The target is ferrous iron transport protein A, from bacteria: MRNLTHGKLNTEYIIKAVETNDKELKEFLFTLGCYEGETVTIISILAENYVIAVKDARYSIDKDLAEVISI

The starting antibody Fv, numbered sequentially along each chain, is: VH: EVQLLESGGGLVQPGGSLRLSCAASGFTLSSYAMSWVRQAPGKGLEWVSTIDQPRGITYDAESVKGRFTISRDNSKNTLYLQMNSLRAEDTAVYYCAKNYPIDEDIYTRSALDPWGQGTLVTVSS VL: QSALTQPRSVSGSPGQSVTISCTGTRSGMGMDHGLSWYQQHPGKAPKVIIYDVSKRPSGVPDRFSGSKSGNTASLTISGLQAEDEADYYCSAVYLGKHLFGGGTKVTVL

The two are predicted to dock like this:
Amino acid sequence: MRNLTHGKLNTEYIIKAVETNDKELKEFLFTLGCYEGETVTIISILAENYVIAVKDARYSIDKDLAEVISI
Amino acid sequence: EVQLLESGGGLVQPGGSLRLSCAASGFTLSSYAMSWVRQAPGKGLEWVSTIDQPRGITYDAESVKGRFTISRDNSKNTLYLQMNSLRAEDTAVYYCAKNYPIDEDIYTRSALDPWGQGTLVTVSS
Amino acid sequence: QSALTQPRSVSGSPGQSVTISCTGTRSGMGMDHGLSWYQQHPGKAPKVIIYDVSKRPSGVPDRFSGSKSGNTASLTISGLQAEDEADYYCSAVYLGKHLFGGGTKVTVL
């Protein structure tokens, strides 16, 4: 099972799951639109920070957050 | 030329409510994320709440979640903080601040510039 | 217990340098991107002096510099002057929330 850090730049992926026991992290990602069935695209990677596009907006998330997004 | 002016502070009893206002001039308030930050007397800075620009998502500090509501009125170019169920520990100077985007299209990266002068809220029996 | 740890105070003589550390508890605390430093004189609102780890806003003297190594950011004030006596706060954004360090009082001897 691969996560977002295994994804290619500028490629749209469908989120399969958000896999974490951290409730605050999961709630934050859900608020951004990062949940099962939504699409996410990696725009760039800057020093292990992932700039992602989701629901018409761009966010910078660290590698730890990207690792919990199953694609 | 960019200015933020807070108002609406005052003395209130525990359990009471206040609405703070932050009038913005020199920029369109709805084009930026906006934040409230407070400072209790003799203490450090504590972030309170943010309303972000792209989708109007609000973020609240755990200490105020469910009691305080950030909002804005774009026709008046004004930010608000509705404070309910006030407690003694809410006593502070409340600052509004404009989120300065470090990258225009990336909404999780900002500094706070400029800040208003602050308005004092005192919660006391 | 702030998620960003600063020393309570530092001091230096005029013309010397002082350095303030700001340490996060994890790499995702915004230390790489978006970390900012604020100066606050008594009775005044804070003012940003460093953003995005190391960038200075217009009007901030170049004797203020910022850097980062690992989970620790540093603010250095070189050529220390009397008006630099103030409180300094680091700040970062984590999970949509702004975090502030506890603040560092700089004393000019």

All structures and binding outcomes here are in silico predictions, not measurements.

The first mutant changes heavy P to N at position 54 and heavy R to Y at position 55, and in this model it appears worse at binding. In the starting CDR-H2, P54 rests on target A57, while R55 lies against target K55 and hydrogen-bonds to target Y59 and the backbone of T31 and L32. The mutant cannot be placed with confidence. Losing either proline's rigidity or arginine's hydrogen bonds could be responsible.

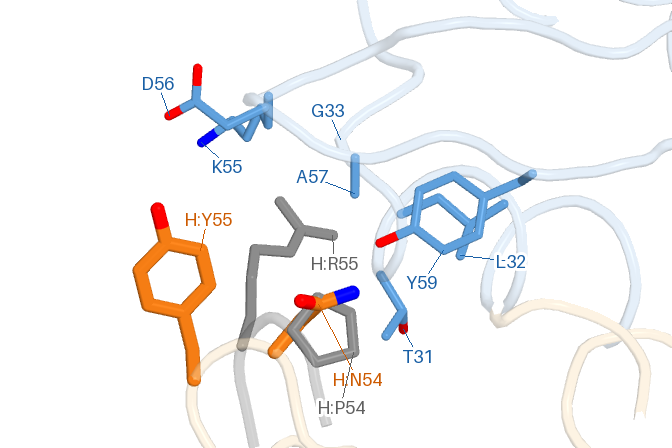
Heavy P54N and R55Y overlaid on the earlier pose near target T31, L32, K55, A57 and Y59, with old side chains gray, new ones orange and target residues blue. In every panel, a dashed line is a polar contact in that particular model; only those that persist from model to model count as bonds in the text.

For heavy I to L at position 106 with heavy Y to F at position 107, both in CDR-H3, the predicted verdict is essentially unchanged binding. Residue 106 leaves target V51, Y59 and S60 for A57, while residue 107 goes from grazing target R58 to packing against Y59. The gains and losses may offset each other.

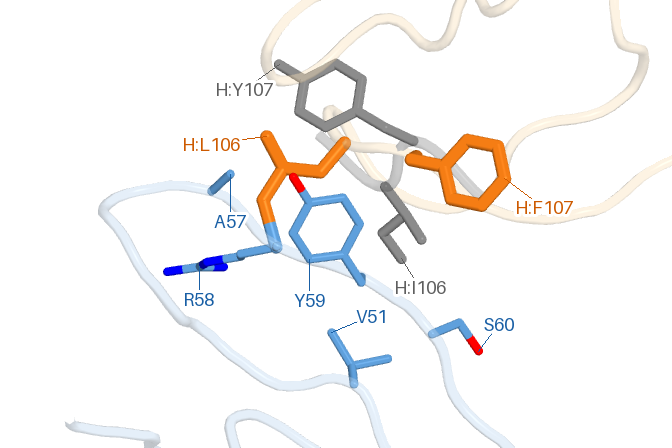
Heavy I106L and Y107F with target V51, A57, R58, Y59 and S60.

Heavy Y to S at position 107 appears inconsequential for predicted binding. The tyrosine only brushes target R58, and the serine only brushes R58 and Y59, so the ring seems dispensable here. Light H33 gains contact with target I61 and a hydrogen bond to the D62 backbone, without evident benefit.

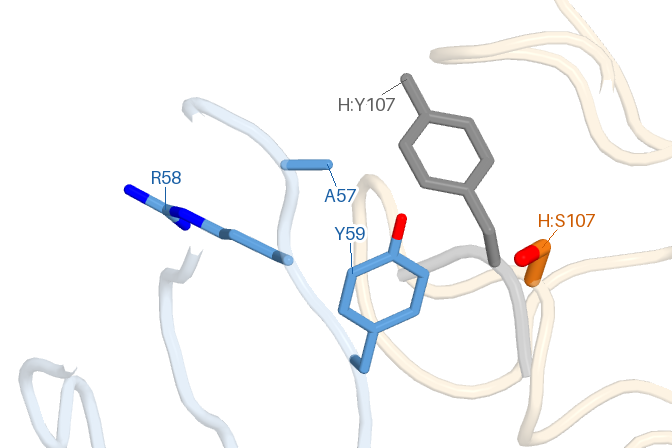
Heavy Y107S with target A57, R58 and Y59.

A mutant with only heavy I to L at position 106 is likely to bind about as well as the running best. Leucine retains target V51 and S60 and trades Y59 for R58, a plausible even exchange between side chains of equal size. The starting design remains the running best.

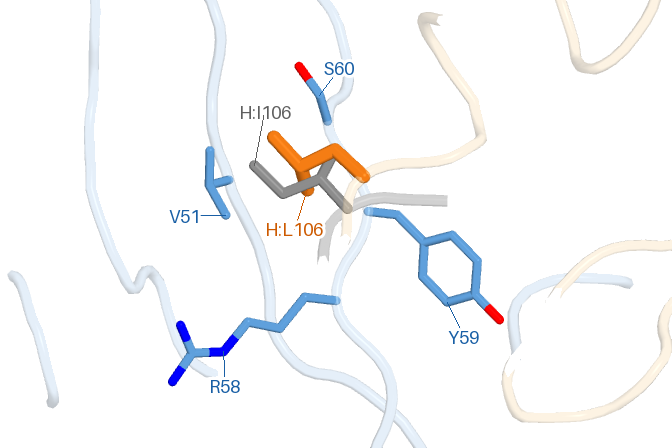
Heavy I106L with target V51, R58, Y59 and S60.

Heavy T to L at position 108 gives a predicted affinity gain and becomes the running best. Threonine contacts target Y59 and hydrogen-bonds to the S60 backbone. Leucine gives up that bond but reaches target F28 and L32 as well as Y59, a hydrophobic patch that probably suits its longer, nonpolar side chain. Heavy Y107 now forms a backbone hydrogen bond with target S60, and light H33 also engages S60, although heavy I106 loses target Y59.

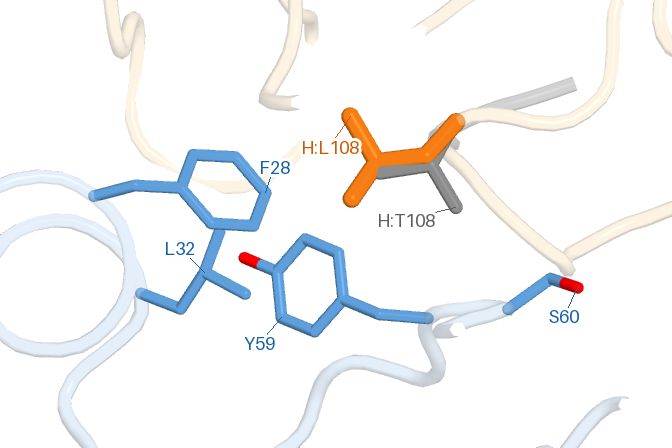
Heavy T108L with target F28, L32, Y59 and S60.

With light G to S at position 28, the binder is predicted to bind less tightly than the running best. This CDR-L1 glycine lies at the fringe of target D62, whereas serine makes no persistent contact, and light H33 stops packing against target S60. The loop may need glycine's conformational freedom.

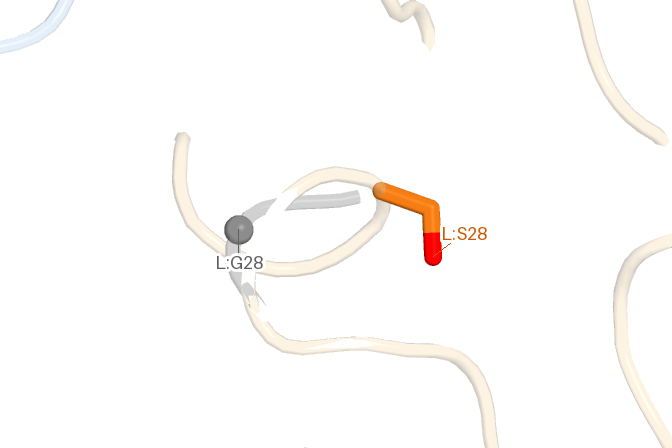
Light G28S, with the old binder overlaid on the new pose and no target residue near enough to draw.

In this model, heavy Y to S at position 107 with light D to S at position 32 appears to improve binding, and both changes are carried forward. Residue 107 keeps its backbone hydrogen bonds with target R58 and S60 and its packing on Y59, but loses A57. Light residue 32 keeps a backbone hydrogen bond to target N49. These contacts do not explain the gain. Removing a negative charge near acidic target D62 might help, but the light change is not tested alone, and serine 107 was neutral only in an earlier background.

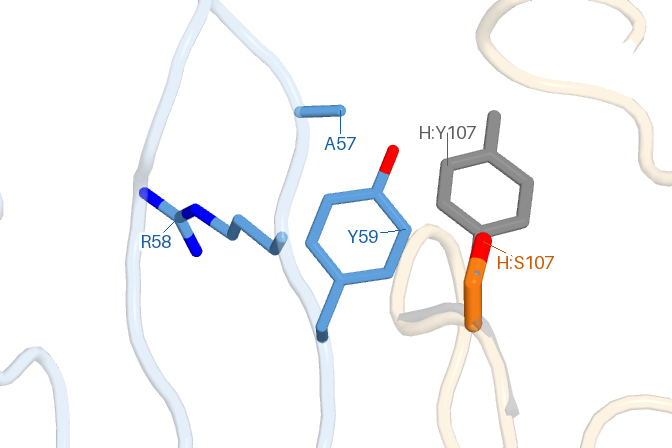
Heavy Y107S with target A57, R58 and Y59.

The predicted verdict on heavy L to I at position 108 is greatly reduced binding. Leucine's contacts with target F28, L32 and Y59 give way to a glancing touch on S60. Heavy S107 also loses target Y59 and its backbone pairing with R58 and S60. Like the original threonine, isoleucine branches next to the backbone, a shape that seems less able to reach the hydrophobic patch.

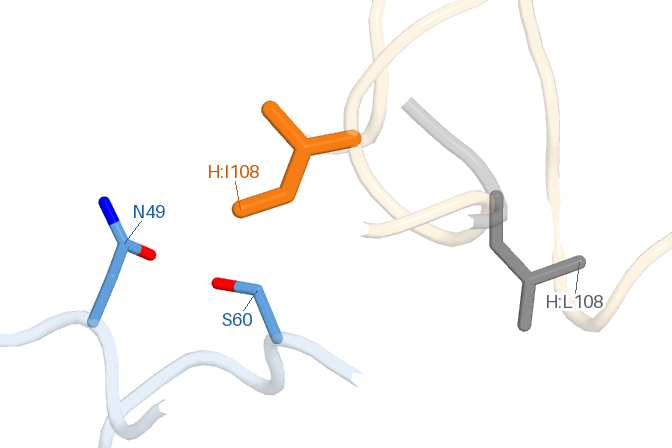
Heavy L108I near target N49 and S60, with the old binder overlaid on the new pose.

Light K to R at position 97, in CDR-L3, appears strongly detrimental to predicted binding. Both residues form a salt bridge with target E24, but in the mutant heavy S107 and R109 lose their hold on target S60, and heavy L108 loses target L32. The bulkier guanidinium group may preserve the charge pair at the expense of how CDR-H3 sits.

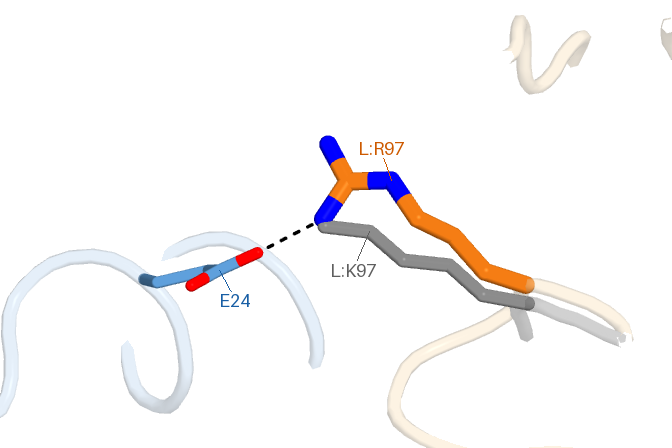
Light K97R with target E24.

The mutant with light L to V at position 95 is likely to bind far less avidly than the running best. Leucine sits among target E24, L25, F28 and L65, on the target's helices. With valine, no reliable binding arrangement emerges, perhaps because the shorter side chain cannot fill this largely nonpolar site.

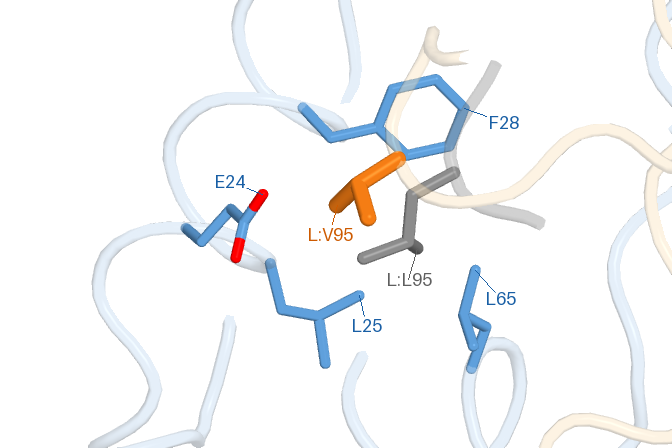
Light L95V with target E24, L25, F28 and L65.

Heavy I to W at position 106 brings a large predicted affinity loss. Isoleucine contacts target V51, Y59 and S60, but tryptophan retains only Y59. The binder shifts, and heavy S107 loses both its backbone pairing and its packing on target Y59. The indole is probably too large to let the loop lie along the target strand.

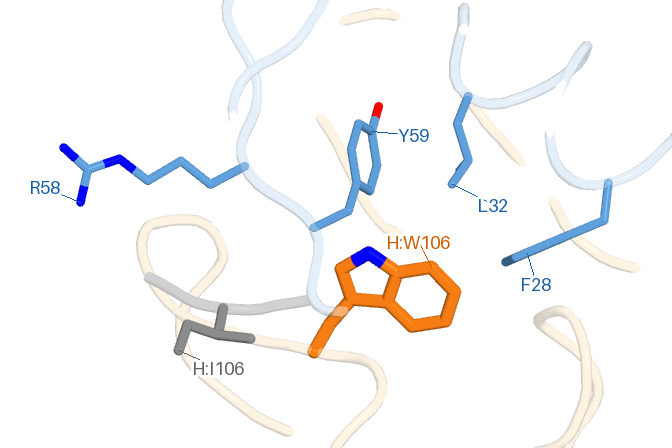
Heavy I106W near target F28, L32, R58 and Y59, with the old binder overlaid on the new pose.

With light L to F at position 95, the binder is predicted to bind much less tightly. Phenylalanine keeps target E24, L25 and F28 but gives up L65, which light M29 now touches. Heavy S107 loses its backbone bond with target S60, and heavy L108 loses target L32. Together with the valine result, this suggests a site closely matched to leucine's size and shape.

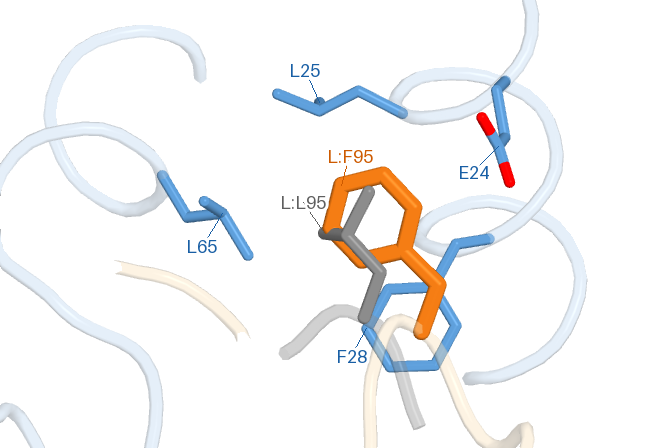
Light L95F with target E24, L25, F28 and L65.

In this model, heavy I to L at position 102 with heavy S to Y at position 107 appears to leave the binder far worse at binding. Neither residue at 102 has a lasting target contact, and tyrosine 107 keeps serine's backbone bonds with target R58 and S60 and its packing on Y59. The contacts leave the loss unexplained, and either change could contribute.

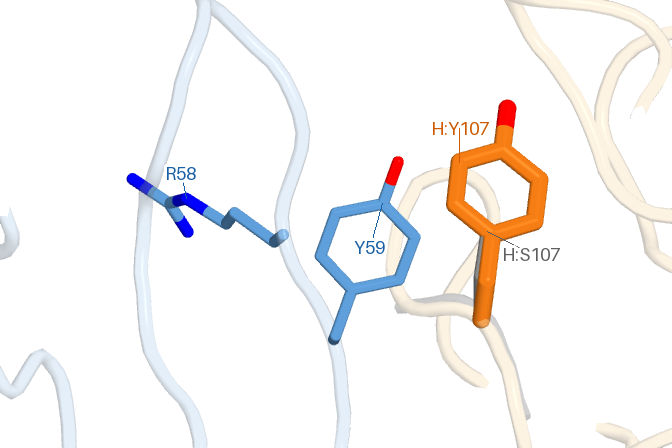
Heavy S107Y with target R58 and Y59.

For heavy I to V at position 106, the predicted verdict is improved binding, and this mutant becomes the running best. Valine retains target V51, Y59 and S60 and adds R58, while heavy I57 gains target L32. Given that leucine was neutral earlier and tryptophan costly, a compact side chain may let the loop settle closer to the strand.

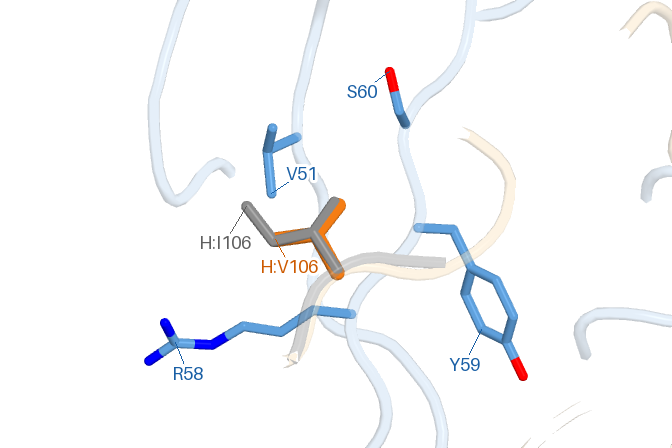
Heavy I106V with target V51, R58, Y59 and S60.

Light S to R at position 32 with light G to R at position 96 appears highly detrimental to predicted binding. In the running best, S32 hydrogen-bonds to target D62, and G96 just grazes target F28. The mutant has no dependable placement. Either arginine could crowd a spot held by a small residue, despite the acidic groups nearby.

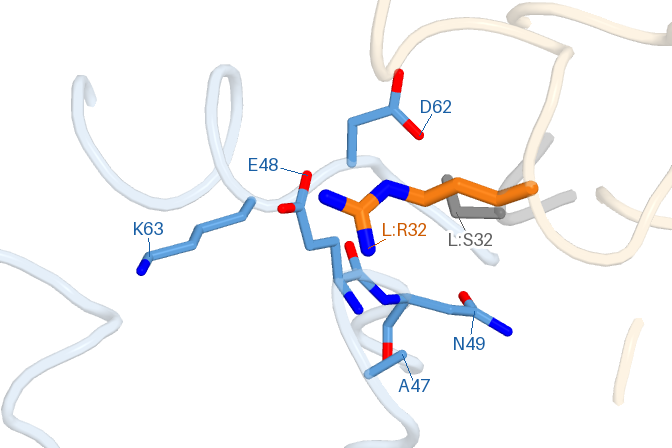
Light S32R overlaid on the earlier pose near target E48, N49, D62 and K63.

The mutant with heavy R to E at position 55 is likely to bind far less avidly than the running best. Arginine hydrogen-bonds to target Y59 and the L32 backbone and lies against A57 and K55, despite sharing that lysine's charge. Glutamate might seem a better partner for K55, yet no confident complex results. Arginine's reach and hydrogen-bond donors probably outweigh the repulsion, consistent with the earlier mutant carrying tyrosine here.

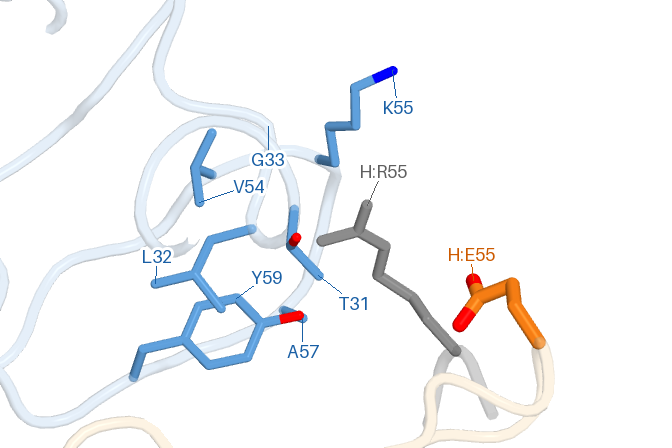
Heavy R55E overlaid on the earlier pose near target L32, K55, A57 and Y59.

The overall best design carries heavy I106V, Y107S and T108L and light D32S. It has a confidently modelled interface and is predicted to bind far better than the start: VH: EVQLLESGGGLVQPGGSLRLSCAASGFTLSSYAMSWVRQAPGKGLEWVSTIDQPRGITYDAESVKGRFTISRDNSKNTLYLQMNSLRAEDTAVYYCAKNYPIDEDVSLRSALDPWGQGTLVTVSS VL: QSALTQPRSVSGSPGQSVTISCTGTRSGMGMSHGLSWYQQHPGKAPKVIIYDVSKRPSGVPDRFSGSKSGNTASLTISGLQAEDEADYYCSAVYLGKHLFGGGTKVTVL

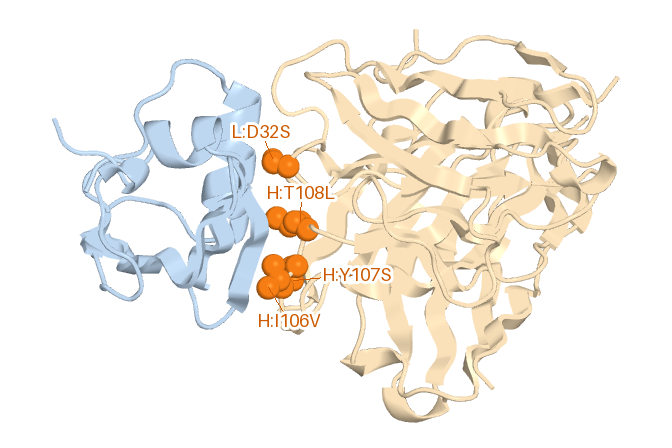
The final complex, with the target pale blue, the binder pale orange and side chains that differ from the start as orange spheres.

For this target, the predictions favor a CDR-H3 lying close along the strand from R58 to S60. That means compact valine at heavy 106, backbone pairing at heavy 107, where serine suffices, and leucine at heavy 108 against target F28, L32 and Y59. On the helices, they favor leucine at light 95 and lysine at light 97 opposite target E24. Heavy 55 is best kept as a long hydrogen-bond donor, arginine, beside P54. In CDR-L1 they favor keeping G28, with polar S27, S32 and H33 hydrogen-bonding along target S60, D62 and D64.

The predictions disfavor large aromatics at heavy 106 or light 95, glutamate at heavy 55, and arginines placed together at light 32 and 96. Even conservative replacements fare poorly at heavy 108 (isoleucine), light 95 (valine) and light 97 (arginine), so shape appears to matter as much as charge or hydrophobicity.